An arginine in a loop of the addiction module antitoxin from Achromobacter was the most distinctive residue of the target site, meeting both a helix and a strand of the 87-residue starting minibinder. All structures were computed, and every statement about binding rests on prediction rather than measurement.

Target sequence: MLDVSWLQTAADDLAGIISYIAERSPQAARDLRQRIDNAVLSLARHPCRYRTGRVSGTRECVVHPNYVVVYRVTALAIEVVNIVHARREYPP

Starting binder: SFEEEMRDLDLFQKLIDEVGDALEESSSVEELIRKVEEVIKKYGSEVSAEVKPEGDSVLVIVRSKSGSILRMRLDLRTKEIDQYMFV

In silico complex, binder last:
Amino acid sequence: MLDVSWLQTAADDLAGIISYIAERSPQAARDLRQRIDNAVLSLARHPCRYRTGRVSGTRECVVHPNYVVVYRVTALAIEVVNIVHARREYPP
Amino acid sequence: SFEEEMRDLDLFQKLIDEVGDALEESSSVEELIRKVEEVIKKYGSEVSAEVKPEGDSVLVIVRSKSGSILRMRLDLRTKEIDQYMFV
Repeated sequence: MLDVSWLQTAADDLAGIISYIAERSPQAARDLRQRIDNAVLSLARHPCRYRTGRVSGTRECVVHPNYVVVYRVTALAIEVVNIVHARREYPP
Repeated sequence: SFEEEMRDLDLFQKLIDEVGDALEESSSVEELIRKVEEVIKKYGSEVSAEVKPEGDSVLVIVRSKSGSILRMRLDLRTKEIDQYMFV
């Protein structure tokens, strides 16, 4: 099981997303935060499970219809690089 | 409702985890389909699903009772999951 490291960019992304949601629903913000935390822990158990991302060297884990965790796998850790808005490709 | 969405997302994560294990354990499209159908059957009161071969991959489309959708493409060559969610 690899260690988890958060780049400042990802921490900033998370804070912004959670703050935006919390203004409308503090409970939704807490639930999303817990979901993201759980997903990141699961990445440490299965670092190569999710497809490679648009940025070379990254992978992408969809955690919510609107949010994707972008991460890298190093020899020692997974590094969470960004949390970005998901692009929807399968039909509404 | 928000509660339904979060319940669906939790359910989808359980499915992704178990399907991911099935993908890692499988060496053929036929074996993967059997294992994925077993996973889906465990949740059959909660979801309906369609499982289709797609070359060296398997496409899985899952619908919850509330209408949320999880779509996964399971790649046997790379053992990777490509996923989409709609709620």

That arginine, R49, lay on a basic target surface that also included R35, R51 and R59. Each round applied one or more swaps to the baseline, meaning the best binder so far.

## Round 1: E24L

Leucine replaced E24 of the binder's first helix, which formed a salt bridge with target R49. Against the target, the variant was predicted to perform worse than the baseline, and it was dropped. L24 only grazed target H46 and R49. The lost charge pair was the likely cause, even though binder D17 formed a new bridge to R49.

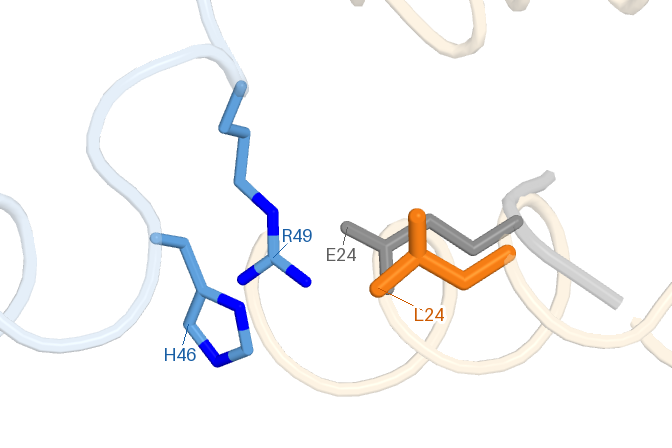
E24L beside target H46 and R49, with the old side chain in gray, the new one in orange and target residues in blue. Each close-up shows one of several predicted models, with close polar atoms joined by dashes; the text follows the consensus of the predictions, so the two can differ.

## Round 2: F2I

Binder F2, at the start of that helix, rested against target Q27, A28 and D31. Its swap to isoleucine was neutral for predicted affinity and was not kept. I2 merely brushed target S25 and A28, while binder G20 and E24 gained hydrogen bonds to target R49 and H46, respectively. The ring's packing may have been minor, or offset by these gains.

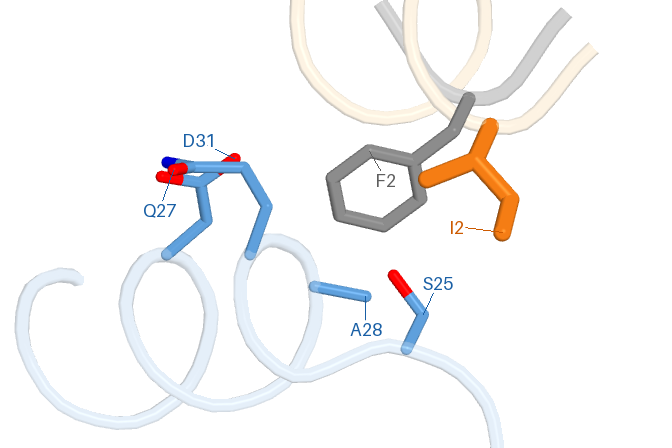
F2I with target S25, Q27, A28 and D31.

## Round 3: I81S

Serine replaced I81 in the binder's fourth strand, which paired its backbone with target R49 and R51 and laid its side chain against R49. The prediction was much weaker binding, so the baseline stood. S81 kept the backbone bonds but lost the packing, and binder E80 stopped packing against target R51 while binder Q83 lost its hydrogen bond to target V62. The strand pairing apparently needed nonpolar support.

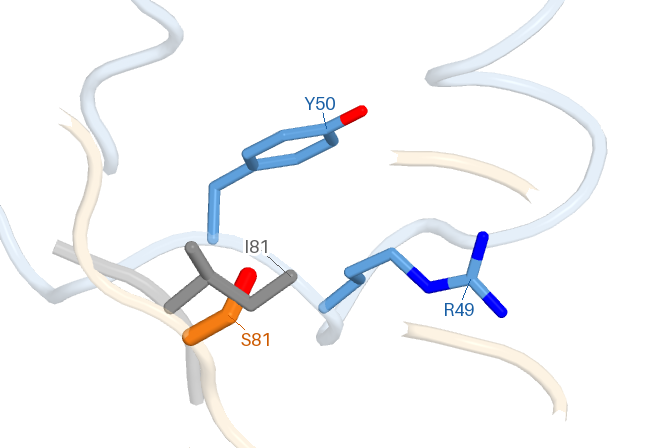
I81S with target R49 and Y50.

## Round 4: Y84T

Further along that strand, threonine replaced Y84, which leaned on target E89 and hydrogen-bonded to it. The modelled variant performed on par with the baseline and was set aside. T84 had no lasting target contact, suggesting that the tyrosine's interactions contributed little.

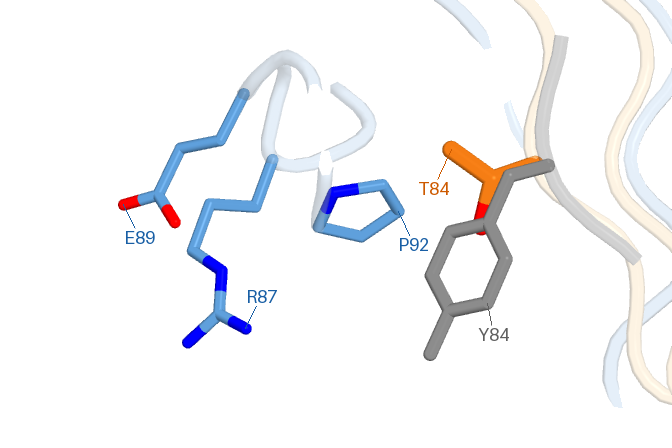
Y84T with target R87, E89 and P92.

## Round 5: Y84F

This swap removed only the hydroxyl from binder Y84, the partner of target E89. It left computed affinity about the same and was not adopted. F84 settled against target Y90 instead, and the hydrogen bond again seemed dispensable.

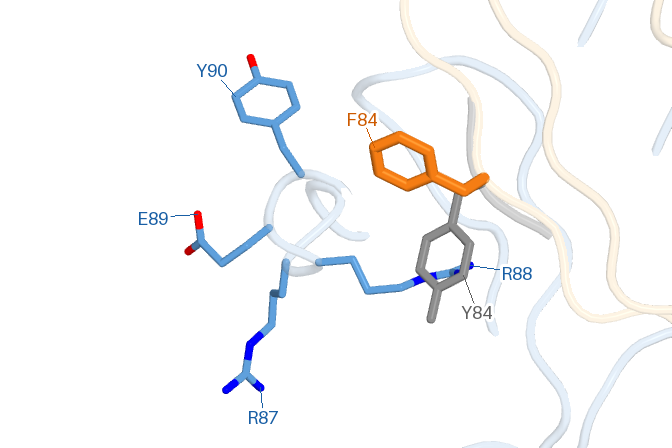
Y84F with target R87, R88, E89 and Y90.

## Round 6: Y84E

An acid was placed where binder Y84 had touched target E89. The prediction showed no real change in binding, and the baseline remained. E84 found no stable partner, which may explain why its charge neither helped nor hurt.

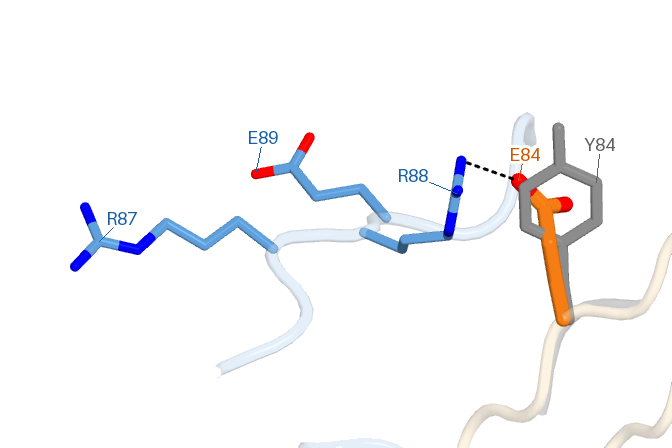
Y84E with target R87, R88 and E89.

## Round 7: M6Q/I81Y

Glutamine replaced M6 of the first helix, which touched target D31 and made a backbone hydrogen bond to target R35, while tyrosine replaced I81, the strand partner of target R49 and R51. The variant was predicted to perform far worse than the baseline and was discarded.

Q6 stayed against D31 and hydrogen-bonded to R35. Y81 contacted target R49 and Y50 but lost the backbone bond to R51. Binder I16 also parted from Y50, and binder L9 lost its bond to R35 and its contact with target H64. The larger ring may have crowded the interface, although this round could not separate the swaps.

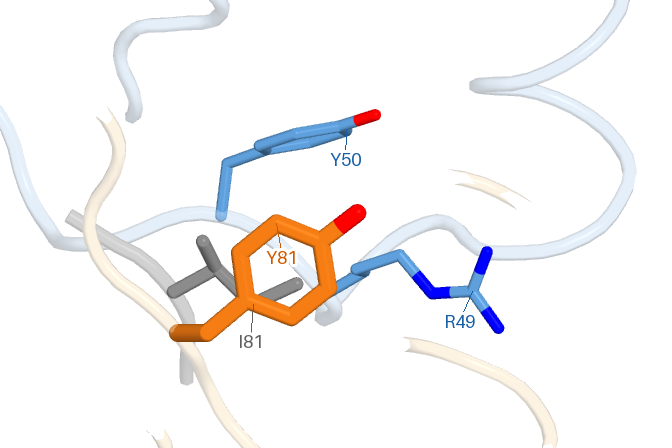
I81Y with target R49 and Y50.

## Round 8: K79Y

Binder K79, in the fourth strand, had only glancing contact with target R49. Swapping it for tyrosine was neutral for predicted affinity, and lysine was retained. Y79 scarcely reached target C48 and R49, consistent with a peripheral position.

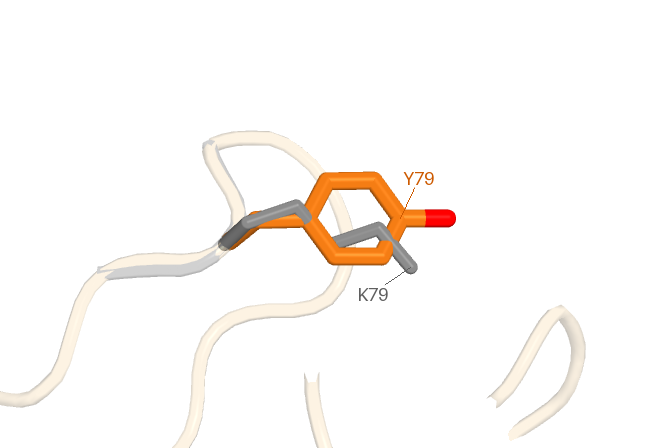
K79Y, with no target residue close enough to be drawn.

## Round 9: I81F

Phenylalanine took the place of binder I81 alongside target R49 and R51. The prediction was a large loss of binding, and the swap was rejected. F81 preserved the backbone pairing and lay against target R49 and Y50, but binder L9 lost touch with target H64. Together with the serine and tyrosine variants, this suggested a need for isoleucine's size and shape, beyond hydrophobicity alone.

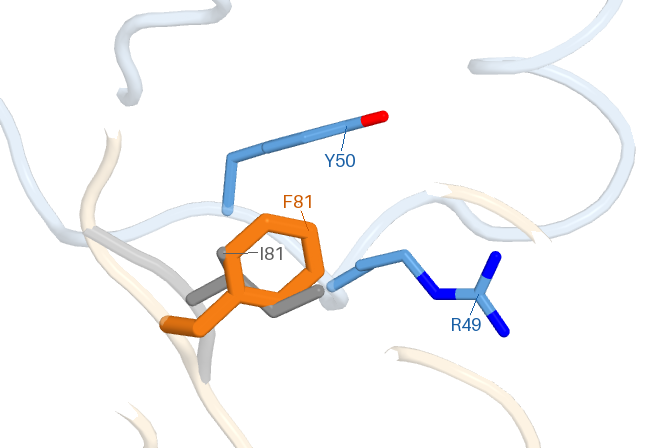
I81F with target R49 and Y50.

## Round 10: F86Y

A hydroxyl was added to binder F86, a fourth-strand residue that skimmed target P65, R88, E89 and Y90. The modelled variant performed about as well as the baseline and was not pursued. Y86 brushed only P65, so the hydroxyl apparently found no partner.

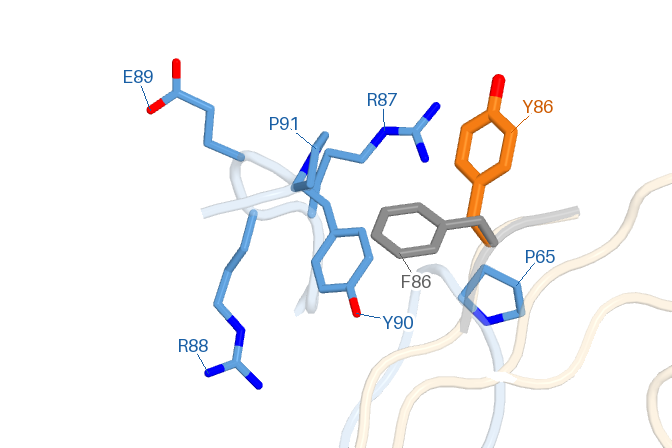
F86Y with target P65, R87, R88, E89, Y90 and P91.

## Round 11: D17E

Binder D17, in the first helix, lightly touched target S42 and R49. Lengthening it to glutamate enhanced predicted affinity, and the variant became the baseline. E17 touched the same residues just as lightly, and binder L9 lost its backbone bond to target R35. A longer acid might reach this basic surface more easily, but these contacts did not explain the gain.

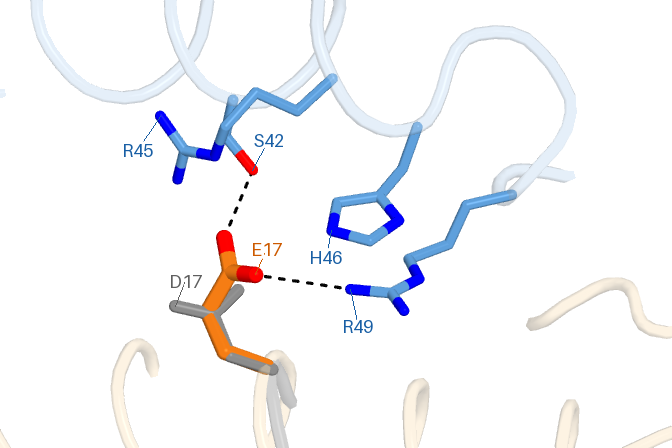
D17E with target S42, R45, H46 and R49.

## Round 12: M6Q/Y84A

Glutamine replaced binder M6, which rested on target D31, and alanine replaced binder Y84, which by then only grazed target R88. The variant was predicted to outperform the baseline, and both swaps were carried forward.

Q6 kept the D31 contact and added a hydrogen bond to target R35, whereas A84 made no persistent contact. Binder Q13 bonded to the R35 backbone, and binder M85 and F86 gained packing against target V63 and E89, respectively. An amide plausibly suited its charged neighbours, but neither swap was tested alone, so neither could be credited.

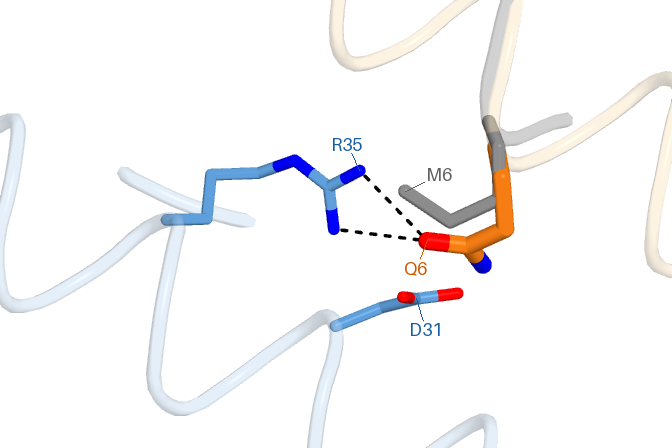
M6Q with target D31 and R35.

## Round 13: R71K

Binder R71, in the third strand, lay just within reach of target Y90. The swap to lysine had no clear effect on computed affinity and was left behind. K71 had no stable contact, and binder F86 drew away from target E89 and Y90, suggesting that these contacts with the target's tail mattered little.

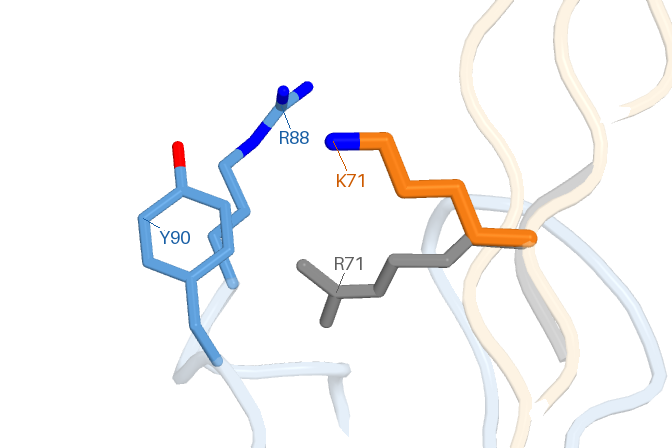
R71K with target R88 and Y90.

## Round 14: Q6W

Tryptophan replaced binder Q6, which touched target D31 and hydrogen-bonded to target R35. The prediction was reduced binding, so glutamine stayed. W6 packed against both residues, with a hydrogen bond to D31 and a backbone bond to R35, and binder L9 and F86 also gained contacts. However, binder Q13 and E24 lost their hydrogen bonds to target R35 and H46, respectively. Accommodating the bulky ring may have cost more than its contacts returned.

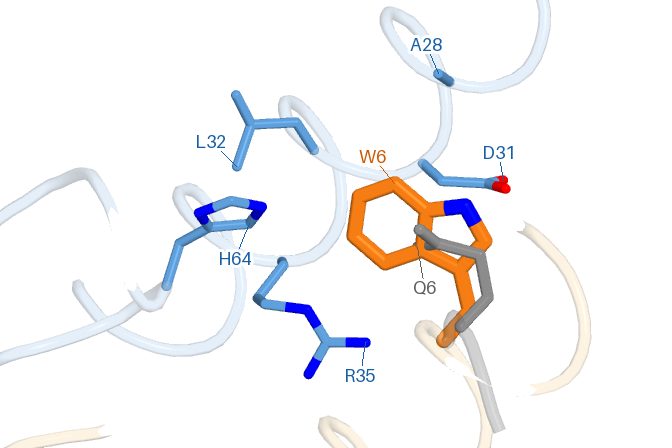
Q6W with target A28, D31, L32, R35 and H64.

## Round 15: V87R

Arginine replaced the binder's terminal V87, which sat against target P65. In the prediction the variant matched the baseline, which was retained. R87 also lay on P65, and its aliphatic stem probably served much as valine had.

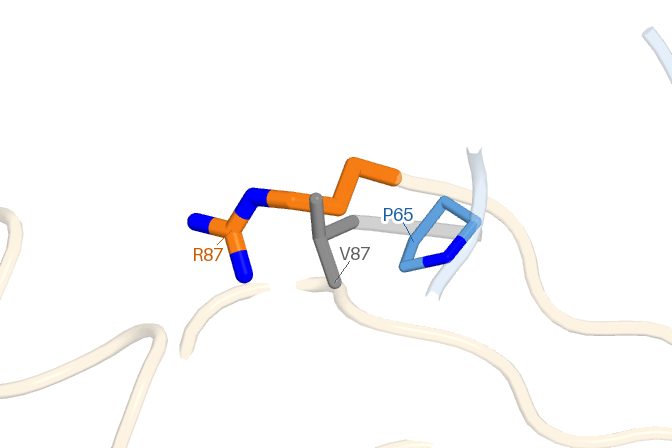
V87R with target P65.

## Round 16: I61V

Binder I61, in the second strand, made no sustained contact with the target. Shortening it to valine was neutral for expected affinity, and the baseline was unchanged. V61 likewise stayed out of contact, the likely reason for the lack of effect.

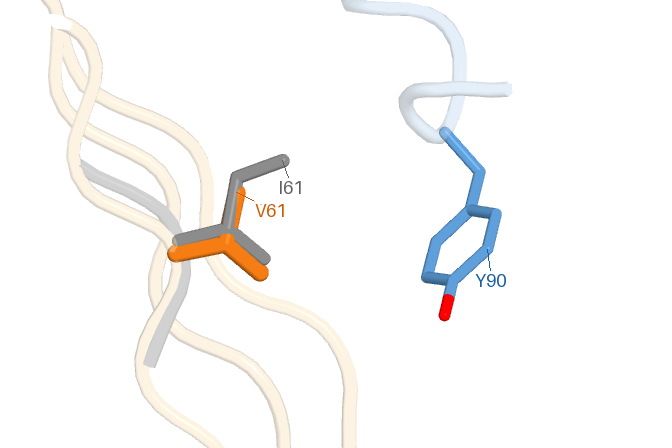
I61V with target Y90.

## Round 17: F2Y

Tyrosine replaced binder F2, which at this stage lay against target Q27 and A28. The prediction was enhanced binding, and the variant became the baseline. Y2 remained on A28 and hydrogen-bonded to target D31, an interaction unavailable to phenylalanine or isoleucine side chains and a plausible source of the gain. Elsewhere, binder E80 gained contact with target Y50, while binder Q6, Q13 and M85 lost contacts with target D31, R35 and V63, respectively.

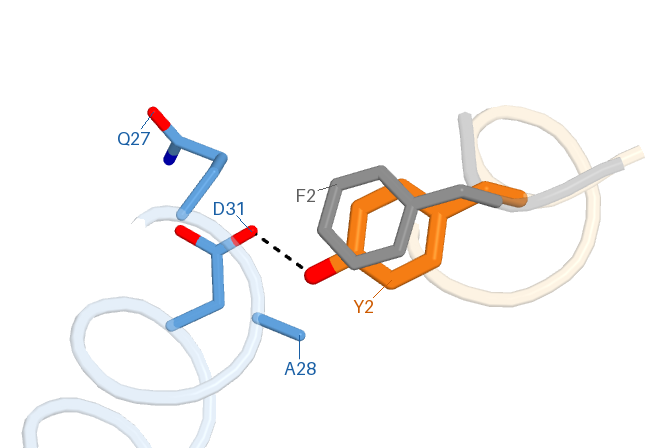
F2Y with target Q27, A28 and D31.

## Round 18: D21E

Glutamate replaced binder D21, which formed a salt bridge from the first helix to target R49. The variant was predicted to perform on par with the baseline and was not kept. E21 only brushed R49, while binder Y2 gained packing against target Q27. The bridge was perhaps partly redundant, with binder E24 also serving that arginine.

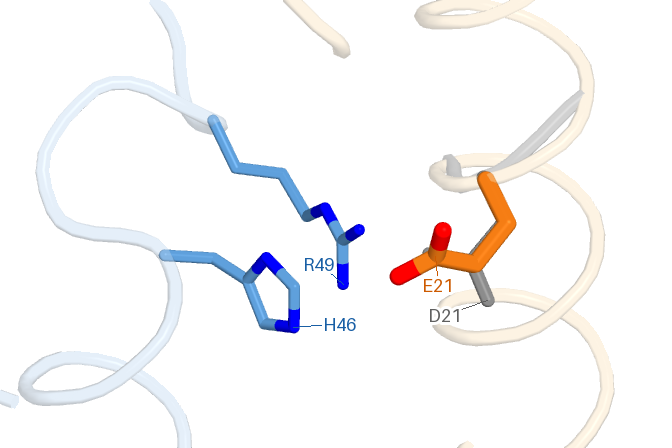
D21E with target H46 and R49.

## The resulting design

The best design, from round 17, carried F2Y/M6Q/D17E/Y84A. It was predicted to bind far better than the starting binder, with a confidently modelled interface in which binder E17 hydrogen-bonded to target S42.

Final binder: SYEEEQRDLDLFQKLIEEVGDALEESSSVEELIRKVEEVIKKYGSEVSAEVKPEGDSVLVIVRSKSGSILRMRLDLRTKEIDQAMFV

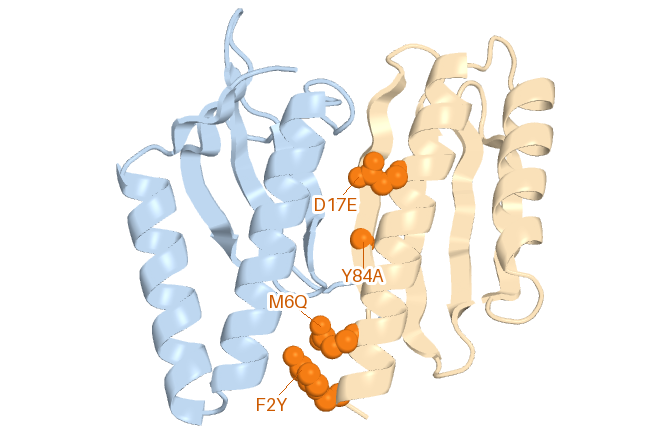
The final complex, with the target in pale blue, the binder in pale orange and side chains that differ from the start as orange spheres.

## What the target wanted from a binder

The predictions favored a binder strand paired with the backbone of target R49 and R51, with isoleucine at binder position 81. Every variant with a small polar or aromatic residue there fared far worse. Nearby, binder E80 and D82 formed salt bridges with target R59 and R51, while binder Q83 and M85 covered the patch of target V62, H64 and P65, although none of these binder positions was varied.

Along the binder's first helix, the predictions favored a hydrogen-bonding aromatic at position 2, facing target D31, and glutamates at 17 and 24, facing target S42 and R49. Either acid served at 21. Glutamine at 6, introduced alongside alanine at 84, met target R35 and was preferred to tryptophan. Binder L9, D10 and I16 supplied further packing and charge pairing but went untested.

Binder positions 61, 71, 79, 84, 86 and 87 tolerated the single swaps tried without predicted benefit. The changes to avoid were reshaping I81, making E24 nonpolar and placing a bulky ring at position 6, even where a larger side chain appeared to touch more of the target.